User: An arginine sits on a loop of this bacterial metal-binding protein, at a site that also includes a partly hydrophobic helix. How does my minibinder meet them?

Target: MMGLLVKRREFMFAAAAFLAFPVDIAHSQVEPPIHVVKGRGCECCEAWVDYLREQGFTVTDEVSMGTLLIRHKMDQGVPVKAFSCHTGTVDGYVLEGHVPAADIRRLLVERPDAFGLSVPDMPYGSPGMGSEDSRDAYDVLLIKRDGSLGVFTSYPSA

Starting binder: QNKELYYKMSDEEKFKLWKEYVRRKFGHYDGVETDEEINKVTRLLMANMTLEDQAEMYVKEFINQ

Modelled complex:
């Protein structure tokens, strides 16, 4: 019994050393899953889903038809000028269109008070749209709470 | 039948039909006001429907109200 009480004090000093070492494990980040709502037969939408999986995200997807796809975009706060072919969500943020993985990760770090991100339309060379080596210039836009758009990241032509 | 009325419409007539639908169903959302905005929503709506989907929705929304 006496050895255990002495070991308790030595354990307390050793425990302090262990606490200083492993904080990173307690803050281990499992990235939130991405859910993608897309139209039927949308090859570029499927390519973006595949791209996100290759980038290490957990992705679920569903097909939404006709007016339900439009309603979903509007209910997520996506302004019409920011519309693309598919609408993703991640941890309460919208990901409209072909958003690069780097910008999704930056969004999840910075956590701005915003609806999310949009790459309007389908710019050539954005993820899932042709080849990045032949990329047209495009912006990733921040969708602000008032529905206005700001530049989050600019990608110059390749 | 009533789907045949839809199938016989020109592309222009179909587009005008779906513009009217978009105005009525989505016109209460901010940013669905200008002709350009309505056209963009209309193009997306139609791109997400086959011709058969359009004909079915036409009967449901314009004939059978």
């Amino acid at each position: 019994m006496m050895g255990l009480l002495v070991k308790r004090r030595e354990f307390m000093f050793a425990a302090a050393a262990f606490l200083a070492f492993p904080v990173d494990i307690a803050h281990s980040q499992v990235e939130p899953p991405i859910h993608v709502v897309k139209g039927r037969g949308c090859e570029c939408c499927e390519a973006w889903v595949d791209y996100l999986r290759e980038q290490g995200f957990t992705v679920t997807d569903e097909v939404s038809m006709g007016t339900l796809l439009i309603r979903h975009k509007m209910d997520q706060g996506v302004p019409v000028k920011a519309f693309s072919c598919h609408t993703g969500t991640v941890d309460g943020y919208v990901l409209e269109g072909h958003v690069p993985a780097a910008d999704i990760r930056r969004l999840l770090v910075e956590r701005p008070d915003a609806f999310g991100l949009s790459v309007p339309d389908m710019p050539y060379g954005s993820p899932g749209m042709g080849s990045e080596d032949s990329r047209d210039a495009y912006d990733v836009l921040l969708i602000k709470r008032d529905g206005s758009l700001g530049v989050f990241t600019s990608y110059p032509s390749a | 039948q009533n789907k045949e009325l839809y199938y016989k419409m020109s592309d222009e007539e179909k587009f005008k039909l779906w513009k009217e639908y978009v105005r009525r169903k989505f016109g209460h959302y901010d940013g669905v006001e200008t002709d350009e905005e309505i056209n963009k929503v209309t193009r997306l709506l139609m791109a997400n429907m086959t011709l058969e989907d359009q004909a079915e929705m036409y009967v449901k929304e314009f004939i059978n109200q």

Advisor: Binder D53 forms a salt bridge with that arginine, target R40, while binder helices 2 and 3 lie against the target helix around I70. All structures and outcomes here come from computation, not from measurement.

User: Binder F26, in helix 2, touches target T67, I70, R71 and M74. What does F26Q do?

Advisor: Predicted binding is weaker. Glutamine finds no lasting contact, and binder L44 loses target I70 and K73. A polar amide probably suits this greasy patch poorly.

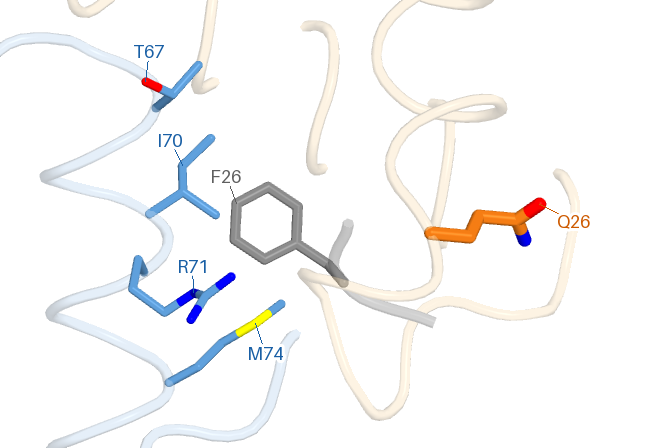
F26Q beside target T67, I70, R71 and M74, with the old side chain gray, the new one orange and target residues blue. Throughout, dashed lines are the polar contacts of just the one model drawn; the description keeps to bonds found in a majority of the models.

User: In helix 3, binder L45 rests against target G66, T67 and I70. How about L45R?

Advisor: It ranks worse. Arginine keeps only target G66, and several other binder contacts shift. Its charge may be awkward where leucine packs.

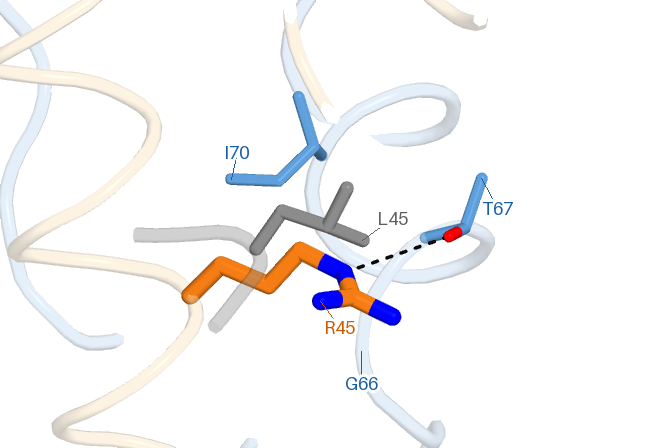
L45R with target G66, T67 and I70.

User: Would F26W change things on the target patch from T67 to M74?

Advisor: The ranking is about the same. Tryptophan retains target T67, I70 and M74 but not R71, so the larger ring appears to add nothing.

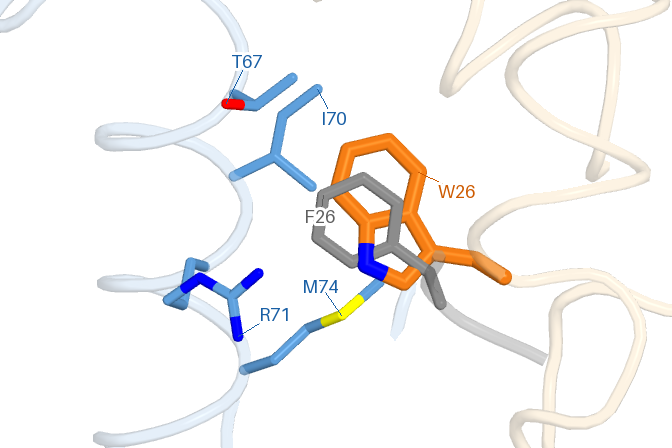
F26W with target T67, I70, R71 and M74.

User: Binder M57, in helix 4, only grazes target T67. And M57S?

Advisor: The prediction hardly moves. Serine makes no consistent contact, suggesting that the original touch matters little.

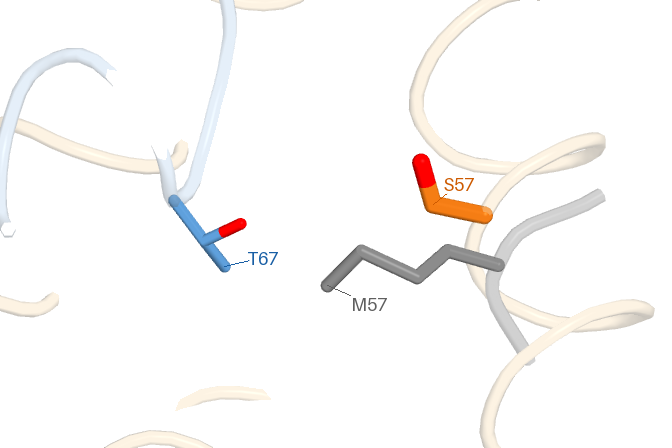
M57S near target T67.

User: What if L45G removes the side chain lying on target G66, T67 and I70?

Advisor: That is expected to hurt. Glycine merely brushes target G66 and I70, and binder V32 and K40 lose packing too. Together with the arginine variant, this suggests the position needs nonpolar bulk, though glycine may also loosen the helix.

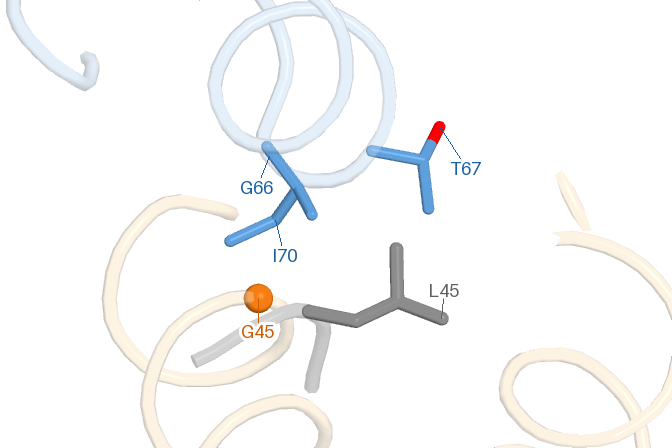
L45G with target G66, T67 and I70.

User: Binder loop residue Y29 leans on target M74. How does Y29W fare?

Advisor: It ranks level with the start. Tryptophan touches the same methionine, apparently an even trade of rings.

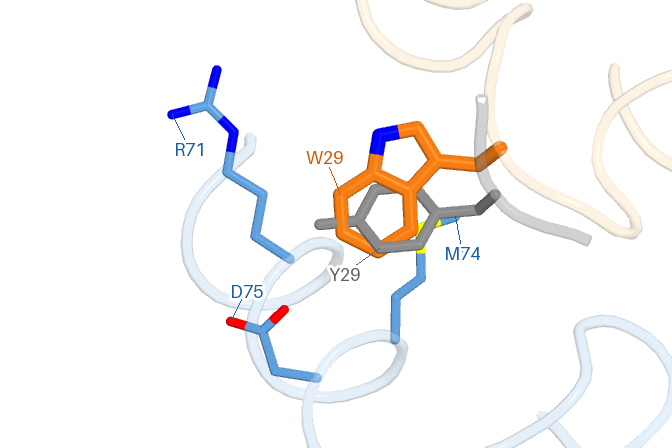
Y29W near target R71, M74 and D75.

User: And F26L, replacing the ring on target T67, I70, R71 and M74?

Advisor: Predicted binding is similar. Leucine reaches only target T67 and I70, while contacts along binder helix 3 rearrange. An aromatic ring seems dispensable here.

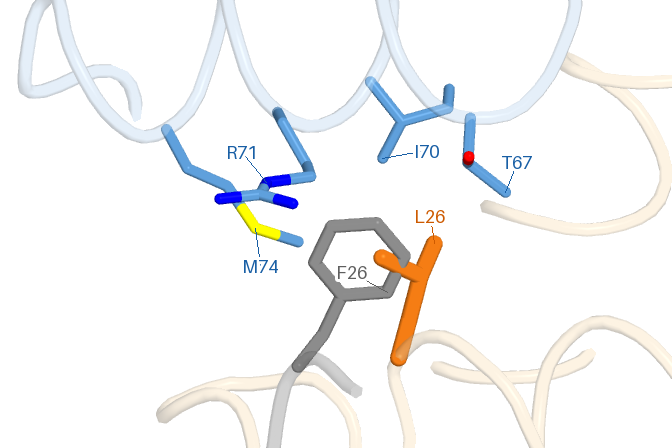
F26L with target T67, I70, R71 and M74.

User: Binder N48, in helix 3, contacts target L69. What happens with N48S?

Advisor: The modelled interface improves, making this the best design so far. Serine touches target M65 and hydrogen-bonds to the backbone of target G66, while its own backbone bonds to that of target R40. The shorter side chain probably lets the main chains approach.

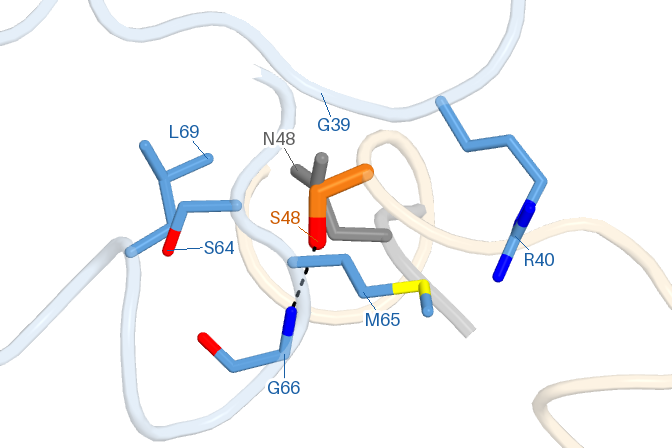
N48S among target G39, R40, S64, M65, G66 and L69.

User: With N48S carried forward, binder F26 touches target T67, I70 and M74. What about F26Y?

Advisor: This variant is far less likely to bind, by the model. Tyrosine keeps those contacts and bonds to the backbone of target T67, but binder Y21 loses its hydrogen bond to that threonine, and binder S48 loses target M65. Fitting the hydroxyl may disturb its neighbours, though that hardly explains so large a drop.

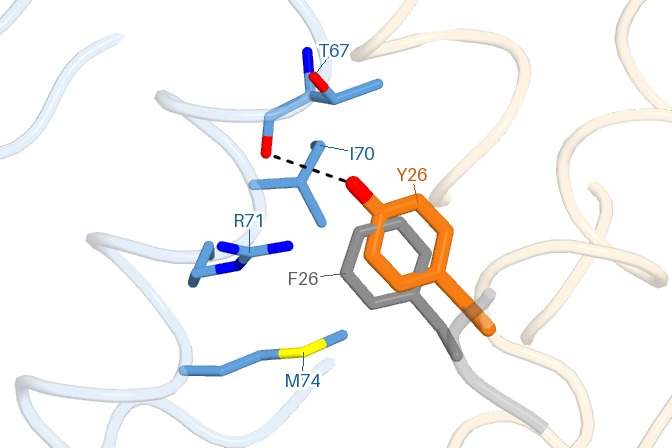
F26Y with target T67, I70, R71 and M74.

User: Binder E37, in helix 3, skims target V80. Does E37N matter?

Advisor: Not appreciably, by the model. Asparagine settles against target V80 while binder S48 loses target M65, changes that may offset each other.

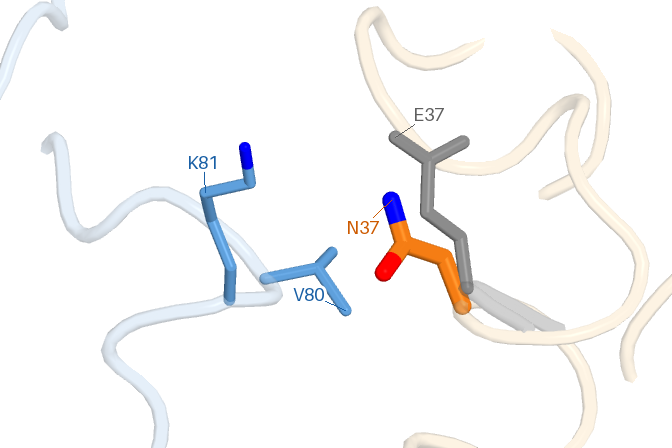
E37N near target V80 and K81.

User: Binder S48 meets target R40, M65 and G66. What follows from S48Q?

Advisor: The modelled interface deteriorates sharply. Glutamine keeps the backbone bond to target R40, touches target G39 and L69, and bonds to the backbone of target C85 instead of G66. Its length probably shifts the binder, as packing changes along helix 3.

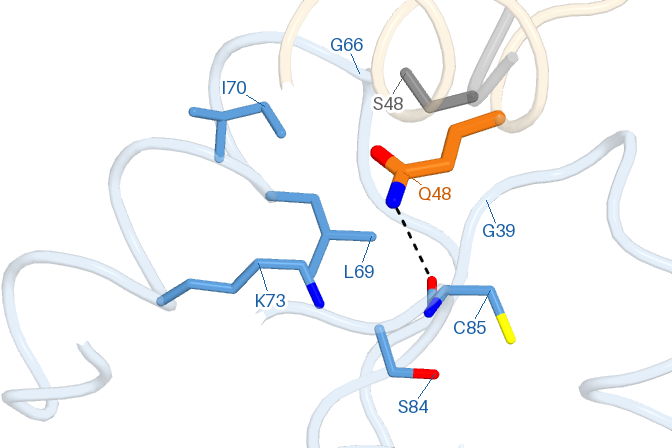
S48Q among target residues including G39, G66, L69 and C85.

User: How about Y29T, shrinking the loop residue that rests on target M74?

Advisor: It ranks better and joins N48S in the best design so far. Threonine has no stable target contact, but neighbouring binder D30 now forms a salt bridge with target R71 and touches target M74. Removing the ring plausibly lets the loop bring that aspartate into place.

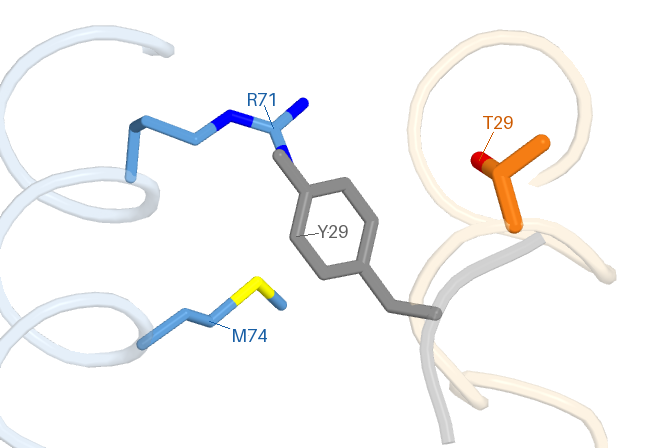
Y29T near target R71 and M74.

User: Binder D53, in helix 4, pairs with target R40 and touches target M65. What does D53E do?

Advisor: The substitution is expected to hurt. Glutamate keeps both interactions and also packs against the arginine, so the contacts leave the loss unexplained.

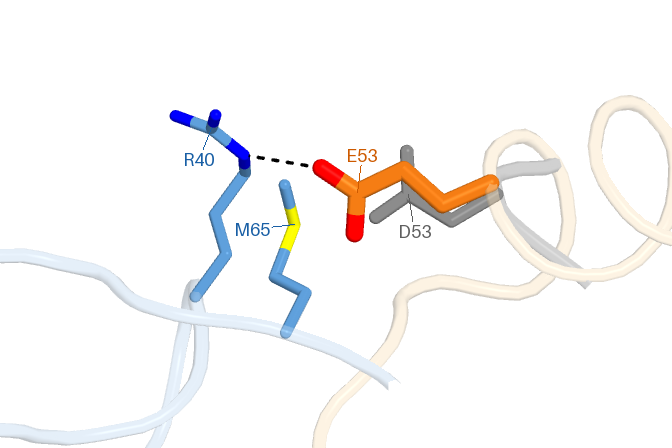
D53E with target R40 and M65.

User: Binder loop residue V32 now scarcely reaches target M74 and V80. And V32M?

Advisor: Predicted binding holds steady. Methionine lies against target V80, whose backbone gains a hydrogen bond from binder K40, but these additions seem to count for little.

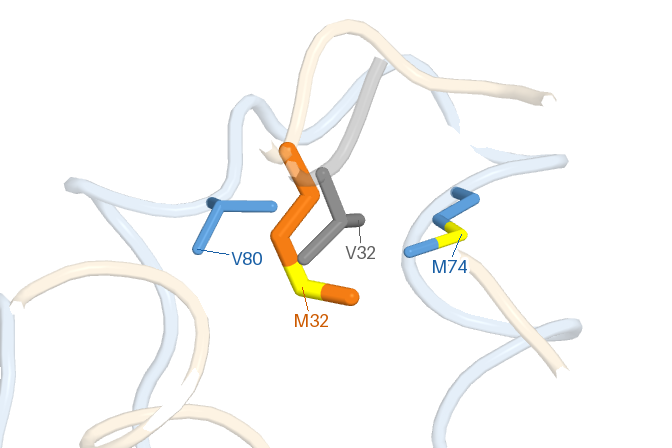
V32M near target M74 and V80.

User: Binder T50, in a loop, sits against target R40. How does T50E fare?

Advisor: Predicted binding is much weaker. Glutamate forms a salt bridge with that arginine, but binder D53 loses its own, and binder S48 loses its bonds to target R40 and G66. The new pair appears to displace a more valuable network.

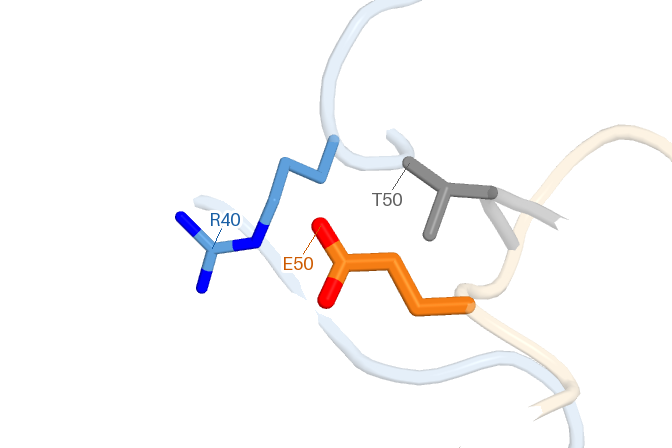
T50E with target R40.

User: Binder K8, in helix 1, has no regular target contact. What about K8G?

Advisor: The ranking is essentially unchanged. Glycine makes no contact either, as expected away from the interface.

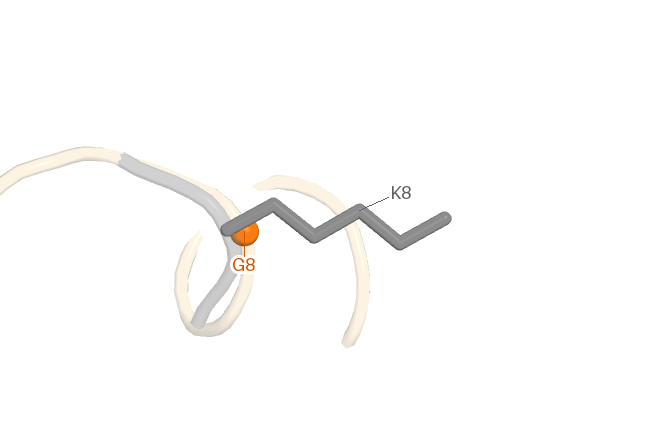
K8G, with no target residue close enough to draw.

User: Binder S48 bonds to the backbone at target R40 and G66. What if S48N restores the original residue?

Advisor: The variant ranks worse. Asparagine touches target G39 and L69 but makes neither bond, supporting the idea that serine's advantage lies in that close backbone fit.

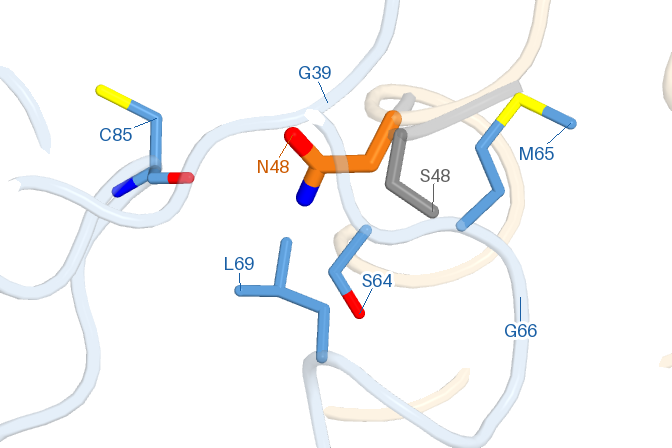
S48N among target G39, S64, M65, G66, L69 and C85.

User: With Y29T present, binder F26 contacts target T67, I70, R71 and M74. How does F26Y do here?

Advisor: It ranks about even with the best design so far. Tyrosine touches target I70 and M74, and binder L45 gains target I70. The earlier large penalty therefore seems to depend on context, perhaps on the nearby ring of binder Y29.

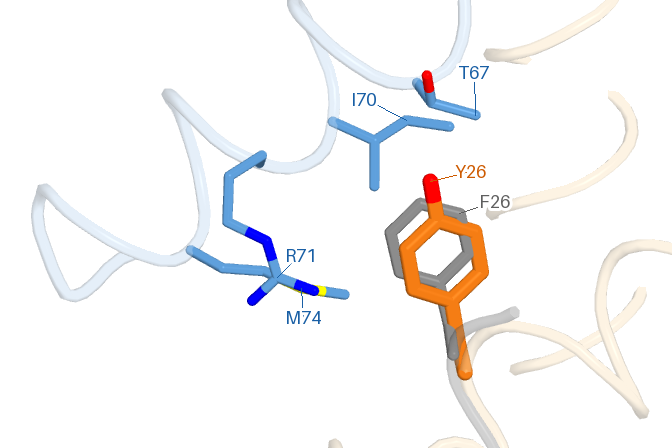
F26Y with target T67, I70, R71 and M74.

User: Which design comes out best overall?

Advisor: The N48S/Y29T variant, which ranks far better than the start and has a confidently predicted interface.

Its sequence: QNKELYYKMSDEEKFKLWKEYVRRKFGHTDGVETDEEINKVTRLLMASMTLEDQAEMYVKEFINQ

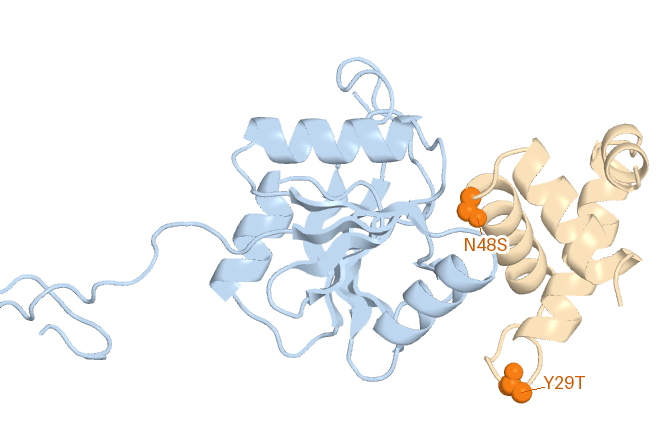
The final complex, with the target pale blue, the binder pale orange and the N48S/Y29T side chains as orange spheres.

User: So what does this target want from a binder?

Advisor: The predictions favor a close polar fit around target R40 and G66: a small serine at binder 48 for backbone hydrogen bonds, threonine at 50, and aspartate at 53 for the salt bridge. Along the target helix, they favor hydrophobic side chains, with phenylalanine, tryptophan or leucine at binder 26 and leucine at 45. Threonine at binder 29 is preferred, apparently because it lets binder D30 reach target R71.

Binder K40, V41 and L44 cover the target's V80 and F83 region, and the lysine pairs with target D121, though no variant tests these positions.

On the binder, the predictions argue against glutamine at 26, arginine or glycine at 45, amide side chains at 48, and glutamate at 50 or 53. Tyrosine at 26 is risky, ranking level in one setting and far worse in another.